Review of a nanobody designed against a MarR family regulator

The starting design is a 119-residue nanobody that sits across helices, strands and loops of a MarR family EPS-associated transcriptional regulator from Nitrosomonadales. Every structure and outcome here is computed, and no affinity has been measured. Numbering runs sequentially along each chain, without an antibody numbering scheme.

Target, possibly one domain of the protein: MKKPLKSIDLDLHFRILHLLEDNPDISQREIARKLGISLGGVNYCLKALIDVGHIKIHNFNENPKKIGYLYLLTPKGISEKVKLTSGFLKRKMTEYHALRKEIDSLQSRLKV

Starting design: QVQLVESGGGLVQAGGSLRLSCAASGYVDLLEGVGWYRQAPGKERELVAGIVLDLGVTYYADSVKGRFTISRDNAKNTVYLQMNSLKPEDTAVYYCAAAESPSAEEDYWGQGTQVTVSS

Here is the predicted structure of the unmutated complex.
């Protein structure tokens, strides 16, 4: 049974699930670069998502000249991504409104 | 700039066991996946087993499932293929291959090691 996660961890899990849905053959190093986190952090999150059954590794592609595989969202992983979407958006809207207030305050001081 | 060196091949009687090793050197931190392929005379090369390094997720071809085990030793940058209950049809040249990503075009390959299973 998966434990509750902090909101930061949930955002990271959402971003990884979202990224993998569009880029199933992405490297862990590229995930780290795109999300601005350490490679160790990516590895930890991928392990957690695999352990709870939200992603799997599939299609060690049968090309006789190269090795290949995919990070696929499972049906449970797709459902989890959908569930996480509203929370992710709420948190981002809260951040947006907070930044907007700060910017407006600073801009009004420049007019003075 | 990764080099792979296989070892552990040889002649063994049917029902026997062998352990293949794939030692990696160079910029090994770039590697994400390692696979063992085999090629018998007159046949296409086939993926036998694979592992996603650091995640520990493994894959096995149906023909070897339950008999072969892929594993790694992080301290030695070495991936192993334990082959048990060997059959004459397992006779092939076995190759280690490694990739930097799931879709990398720059796979690294070893020279191969011969495995011969006599009846």
């Amino acid at each position: 049974m998966k434990k509750p996660l902090k909101s930061i961890d949930l955002d990271l899990h959402f971003r990884i699930l979202h990224l993998l849905e569009d880029n199933p053959d992405i490297s862990q190093r590229e995930i780290a670069r795109k999300l601005g986190i350490s490679l160790g952090g990516v590895n930890y999150c991928l392990k957690a998502l695999i352990d709870v059954g939200h992603i799997k590794i599939h299609n060690f592609n049968e090309n006789p000249k190269k090795i290949g595989y995919l990070y696929l969202l499972t049906p449970k992983g797709i459902s989890e991504k959908v569930k996480l979407t509203s929370g992710f958006l709420k948190r981002k809207m809260t951040e947006y409104h907070a930044l907007r207030k700060e910017i407006d305050s600073l801009q009004s001081r420049l007019k003075v | 700039q990764v080099q792979l060196v296989e070892s552990g091949g040889g002649l063994v009687q049917a029902g026997g066991s062998l352990r293949l090793s794939c030692a990696a050197s160079g910029y090994v931190d770039l590697l994400e996946g390692v696979g063992w392929y085999r090629q018998a005379p007159g046949k296409e090369r086939e993926l036998v087993a694979g592992i996603v390094l650091d995640l520990g997720v493994t894959y096995y071809a149906d023909s070897v499932k339950g008999r072969f085990t892929i594993s790694r030793d992080n301290a030695k940058n070495t991936v192993y293929l334990q082959m048990n209950s060997l059959k004459p049809e397992d006779t092939a040249v076995y190759y280690c291959a490694a990739a930097e990503s799931p879709s990398a075009e720059e796979d690294y390959w070893g020279q191969g090691t011969q495995v011969t299973v006599s009846s």

In CDR1, the binder's Glu32 lies against target Ser27 and Gln28 and hydrogen-bonds to the Gln28 backbone, Tyr69 and Tyr71. In CDR2, Val52, Leu55 and Val57 cover a largely nonpolar patch that includes target Leu46, Ile50, Ile57 and Phe60. CDR3 sets Pro102 against target Asp25, Ile26, Ser27, Tyr69 and Tyr71. It also meets the target loop carrying Lys66 and Ile67, as does framework Tyr37. Each trial alters the best design so far, called the incumbent, and changes are always to the binder.

Trial 1 combines Val34→Phe in CDR1, Tyr59→Trp in CDR2 and Ser103→Lys in CDR3, and is predicted to leave binding about unchanged. Phe34 only grazes target Ile67, as valine does. Trp59 gives up the tyrosine's contact with target Phe60, as does framework Leu47. Lys103 stays against target Asp25 but loses the serine's hydrogen bond. These losses either matter little or are offset in a way the contacts do not show. The starting design stays.

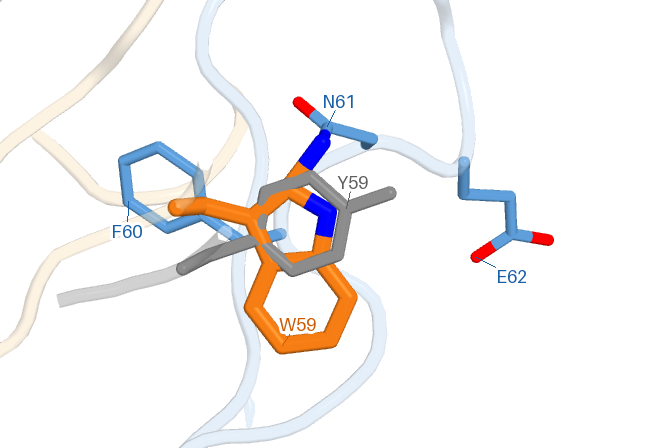
Tyr59→Trp near target Phe60, Asn61 and Glu62, with the old side chain gray, the new one orange and target residues blue. Dashes in these pictures mark polar contacts in a single prediction; a bond that most other predictions lack is treated as absent in the text.

Trial 2 makes Leu30→Ala in CDR1 with Asp54→Gly and Leu55→Ile in CDR2, and the modelled interaction gains strength over the incumbent. Gly54 drops the aspartate's backbone hydrogen bond to target Lys47 and just brushes Asn43. Ile55 keeps target Leu46 and Lys47 while trading Tyr71 for Asn43. Ala30 makes a backbone hydrogen bond to target Arg29, which the leucine only skims.

The neighbours shift too. Binder Leu53 gains a backbone hydrogen bond to target Gln28. Binder Glu32 exchanges its bonds to target Tyr69 and Tyr71 for a salt bridge and a backbone bond with Arg29, while binder Pro102 loses its backbone bond to Tyr69. Glycine may let CDR2 settle differently against the helices, but this trial cannot apportion credit. All three changes are carried forward.

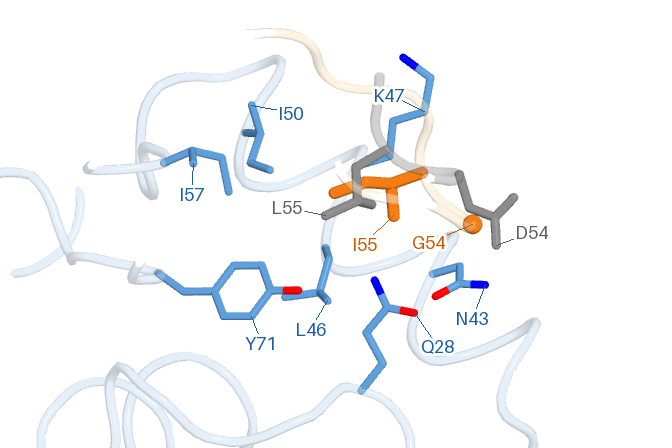
Leu55→Ile and Asp54→Gly among target Gln28, Asn43, Leu46, Lys47 and Tyr71.

Trial 3, Gly54→Met in CDR2, loses to the incumbent on predicted affinity. Methionine makes fuller contact with target Asn43, but binder Ile55 leaves that residue and meets Gln28. The long side chain seems to gain its contact at its neighbour's expense, so Gly54 stays.

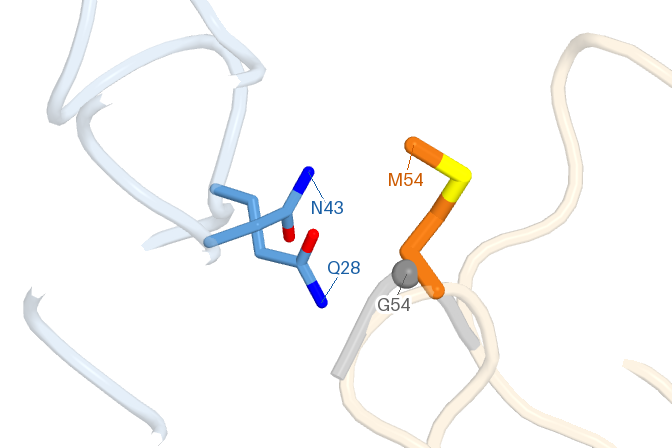
Gly54→Met beside target Gln28 and Asn43.

Trial 4, Pro102→Val in CDR3, is predicted to give a poorer binder. Proline touches target Asp25, Ile26, Ser27 and Tyr69. Valine keeps only Asp25 and adds a backbone hydrogen bond to Lys66, while binder Ile55 moves from target Asn43 to Tyr71. The two side chains are similar in size, so the loss probably reflects the ring's shape and its restraint on the backbone. Proline is retained.

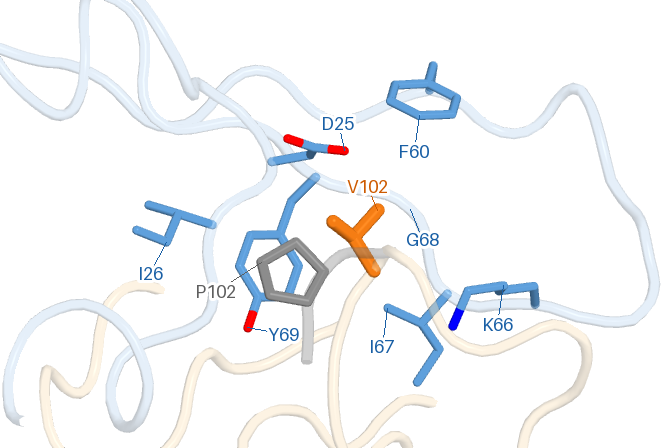
Pro102→Val with target Asp25, Ile26, Lys66 and Tyr69.

Trial 5 makes Val52→Phe in CDR2, and the computed interaction loses strength. The ring keeps the valine's contacts with target Ile57 and Tyr69 and adds Asn59. Hydrogen bonds appear from binder Glu32 to target Tyr69 and from CDR3 to target Lys66, but binder Asp29, Ala30 and Glu32 all lose hydrogen bonds to target Arg29. The extra bulk may tip the nanobody and loosen CDR1. Val52 stays.

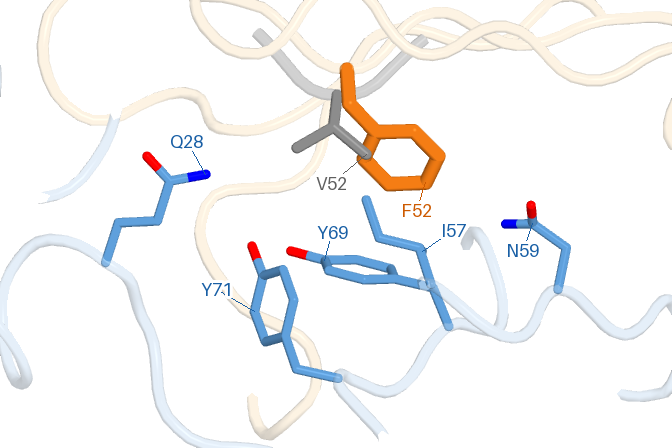
Val52→Phe near target Ile57, Asn59 and Tyr69.

Trial 6, Glu106→Asp in CDR3, beats the incumbent on predicted affinity. The glutamate has no consistent contact with the target, and the aspartate only skims target Lys66, which explains little. Elsewhere, binder Pro102 regains its backbone-to-backbone hydrogen bond with target Tyr69. The shorter acid may help by adjusting the shape of the loop while keeping its charge. Asp106 joins the incumbent.

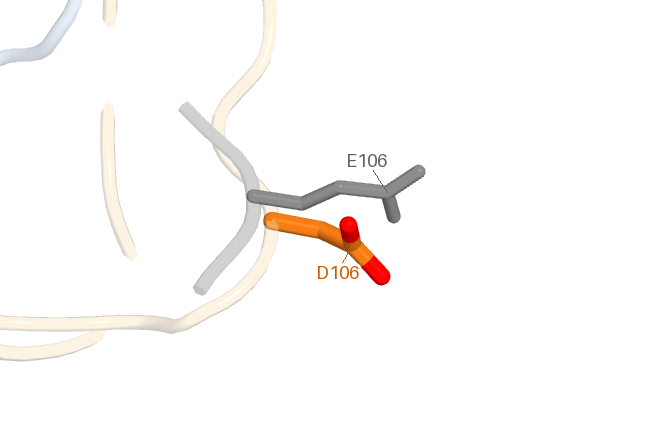
Glu106→Asp, with no target residue close enough to be drawn.

Trial 7 combines Ala30→Asp and Glu32→Leu in CDR1 with Ser101→Phe in CDR3, and is predicted to give a far poorer binder. The variant cannot be placed on the target with confidence, so no new contacts can be read. In the incumbent, Ala30 grazes target Arg29, Ser101 rests on target Ser27, and Glu32 hydrogen-bonds to the backbone of target Gln28 and Arg29. All three changes thus disturb one short polar stretch, and this trial cannot separate them. None is kept.

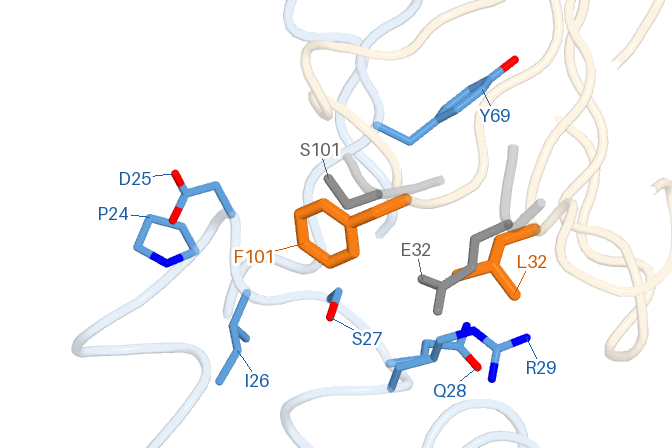
Glu32→Leu and Ser101→Phe with target Ser27, Gln28, Arg29 and Tyr69.

Trial 8 makes Ala30→Leu, restoring the starting residue in CDR1, and the predicted interaction keeps about the incumbent's strength. Leu30 hydrogen-bonds to target Arg29 through its backbone, which needs no particular side chain, and binder Ile55 picks up target Leu46. The tie suggests that the gain in trial 2 comes from the CDR2 pair. Ala30 stays.

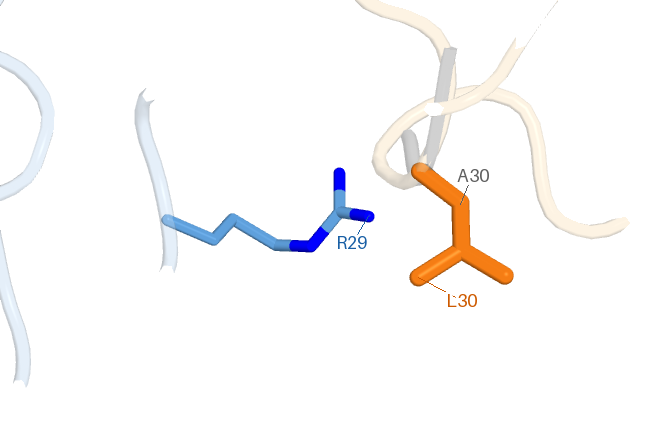
Ala30→Leu beside target Arg29.

Trial 9, Glu32→Leu alone, loses heavily on predicted affinity. Again there is no reliable placement. The glutamate lies along target Ser27 and Gln28, and its carboxylate can accept hydrogen bonds from the backbone at Gln28 and Arg29, where a helix begins. Leucine cannot do this and would probably leave those amides without a partner. This change is enough to account for trial 7, leaving Asp30 and Phe101 unjudged. Glu32 is retained.

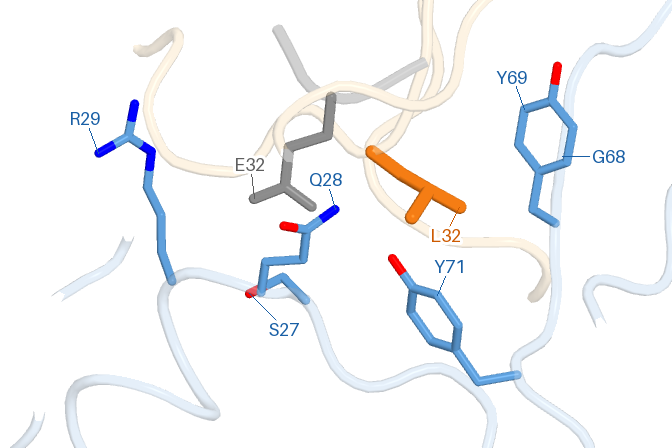
Glu32→Leu near target Ser27, Gln28, Arg29 and Tyr69.

Trial 10, Gly54→Asn in CDR2, is predicted to weaken the binder. Where glycine just brushes target Asn43, asparagine hydrogen-bonds to target Gln28. Binder Ile55 gains target Leu46 and binder Tyr59 gains target Asn59, while framework Leu47 loses target Asn61. The contacts alone do not explain the drop. Since polar asparagine and nonpolar methionine both fall short, the loop may need glycine's small size or backbone freedom. Gly54 stays.

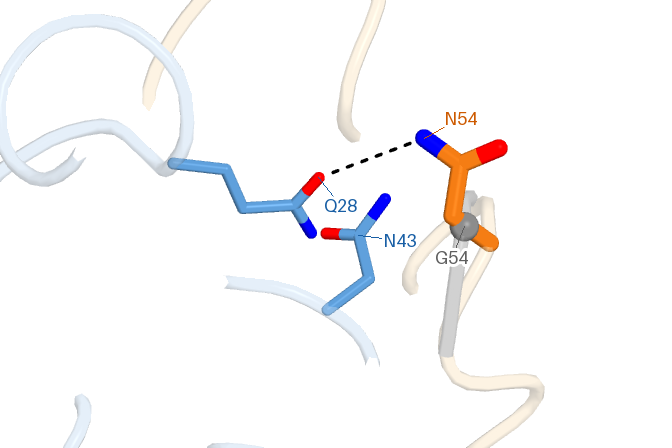
Gly54→Asn with target Gln28 and Asn43.

Trial 11 makes Gly33→Ala in CDR1, and the modelled interaction strengthens over the incumbent. Glycine is only marginally in touch with target Ile67 and Tyr69, whereas alanine rests on Tyr69. Binder Asp107 also gains contact with target Ile67, although binder Glu32 loses a backbone bond to Tyr69 and binder Val52 leaves target Ile57. The methyl group plausibly fills a small gap beside the aromatic ring and may steady the backbone. Ala33 is carried forward.

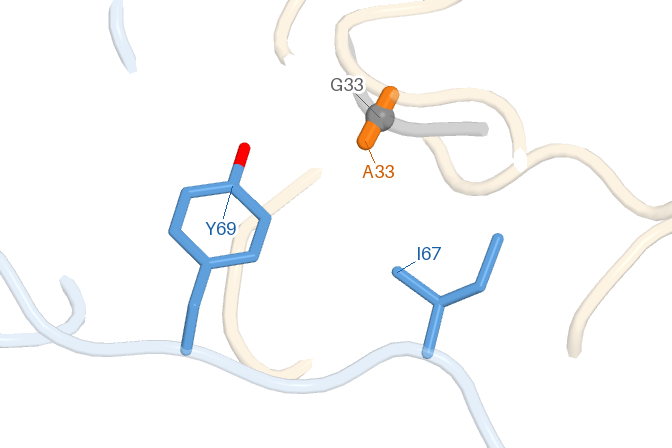
Gly33→Ala beside target Ile67 and Tyr69.

Trial 12 combines Ala30→Ile in CDR1, Tyr59→Leu in CDR2 and Glu100→Asn in CDR3, and loses on predicted affinity. Ile30 makes a backbone hydrogen bond to target Arg29, and Asn100 remains peripheral, near target Ser27 and Arg29. Leu59 leaves target Phe60 and Asn61 for Ile57 and Asn59. Binder Val52 regains target Ile57, but both it and binder Leu47 lose Phe60, and binder Ala99 loses target Ile67. Uncovering Phe60 may contribute, though trial 1 loses some of that cover and still ties. No single change can be blamed, and the incumbent stands.

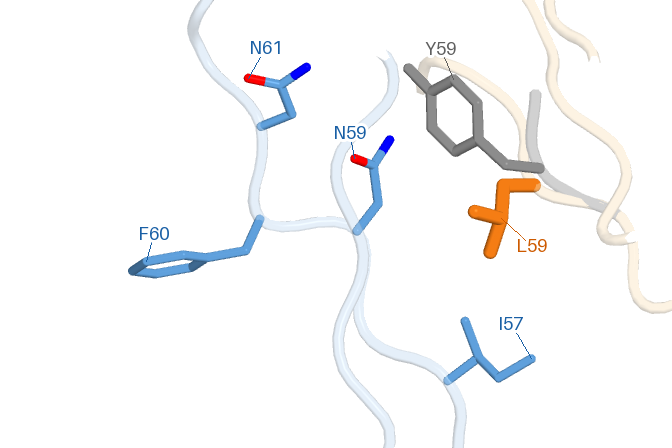
Tyr59→Leu among target Ile57, Asn59, Phe60 and Asn61.

Trial 13 makes Gly35→Ala in CDR1 with Gly54→Thr and Val57→Ile in CDR2, and is predicted to leave a poorer binder. Ala35 makes fuller contact with target Ile67, Thr54 hydrogen-bonds to target Asn43, and the new isoleucine touches target Ile50 and Ile57 as valine does. However, binder Leu53 loses its backbone bond to target Gln28, and binder Ile55 moves from target Asn43 to Ile50. Thr54 is a reasonable suspect given the other replacements of Gly54, but it is not isolated. All three are dropped.

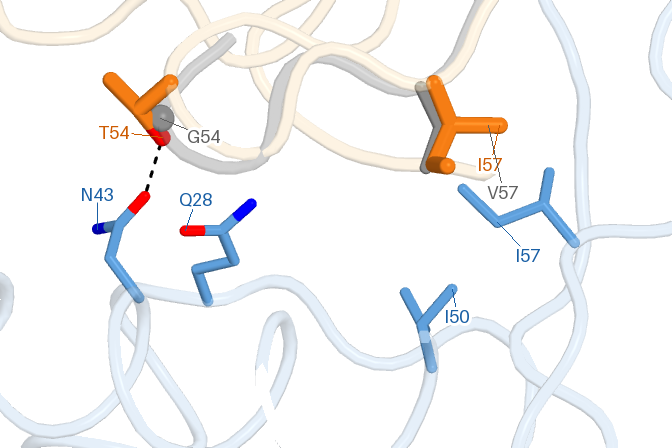
Val57→Ile and Gly54→Thr with target Gln28, Asn43, Ile50 and Ile57.

Trial 14 makes Leu31→Met in CDR1, and the computed interaction holds about the same strength. Neither side chain has a lasting contact with the target, so swapping one nonpolar residue for another has little to act on. Leu31 stays.

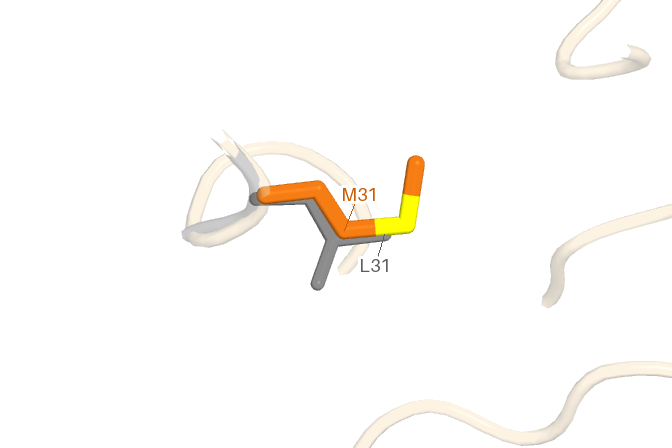
Leu31→Met, with no target residue near enough to appear.

Trial 15, Ser101→Asp in CDR3, loses on predicted affinity. Both residues lie against target Ser27. With aspartate, binder Ala33 loses target Tyr69 and binder Ala99 loses target Ile67. The backbone bond of binder Pro102 switches from target Tyr69 to Lys66, and framework Tyr37 gains a bond to the backbone of target Asn63. A larger, charged group near binder Glu32 and target Asp25 may push CDR3 out of position. Serine is retained.

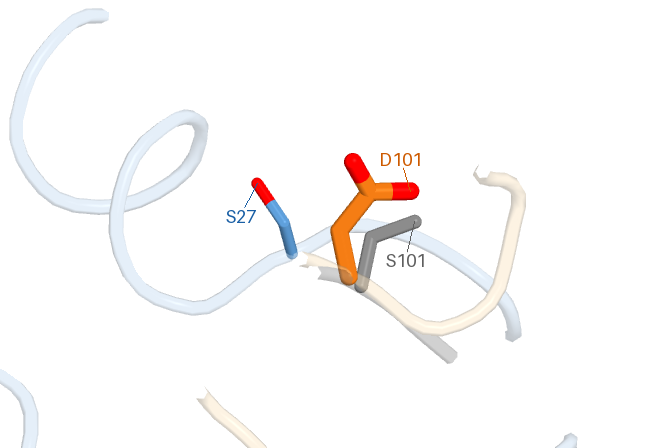
Ser101→Asp beside target Ser27.

Trial 16, Ala30→Thr in CDR1, is predicted to leave binding about unchanged. Threonine grazes target Arg29 just as alanine does. Together with the leucine result, this suggests a tolerant position at the edge of the interface. Ala30 stays.

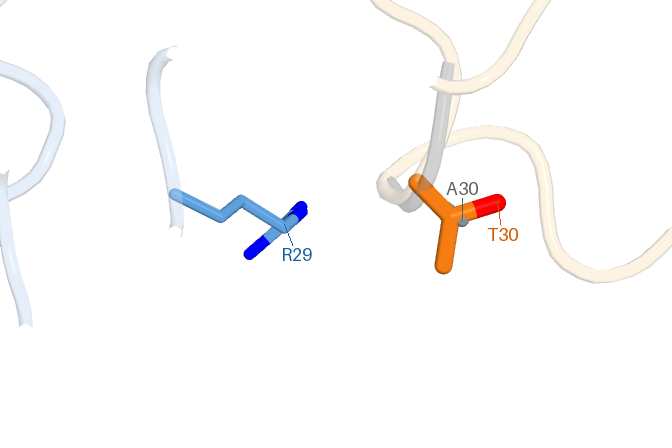
Ala30→Thr beside target Arg29.

The best design overall is the incumbent from trial 11, carrying Leu30→Ala, Gly33→Ala, Asp54→Gly, Leu55→Ile and Glu106→Asp. It is predicted to bind far better than the starting design, and its interface is modelled with confidence.

Final design: QVQLVESGGGLVQAGGSLRLSCAASGYVDALEAVGWYRQAPGKERELVAGIVLGIGVTYYADSVKGRFTISRDNAKNTVYLQMNSLKPEDTAVYYCAAAESPSAEDDYWGQGTQVTVSS

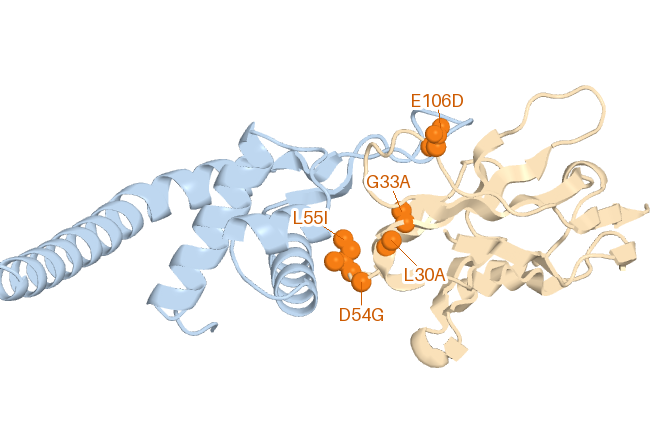
The whole final complex, with the target pale blue, the binder pale orange and the side chains that differ from the start as orange spheres.

Against this target, the predictions favor a polar anchor surrounded by compact side chains. The anchor is binder Glu32, bonded to the backbone of target Gln28 and Arg29. Around target Tyr69 they favor alanine at binder position 33, valine at 52 and proline at 102, supported by serine at 101 and aspartate at 106. Against the helix bearing target Asn43, Leu46 and Lys47, they favor glycine at binder position 54 paired with isoleucine at 55. The best design also keeps binder Leu47 and Tyr59 on target Phe60, and binder Tyr37, Ala99 and Asp107 on target Ile67, though none of these is tested alone. Binder positions 30 and 31 tolerate the uncharged swaps tried singly.

The predictions count against leucine at binder position 32 above all, and also against an aromatic ring at 52, the side chains tried at 54, aspartate at 101 and valine at 102. A new contact is not enough on this surface, since several variants that add one displace others and are predicted to bind less well.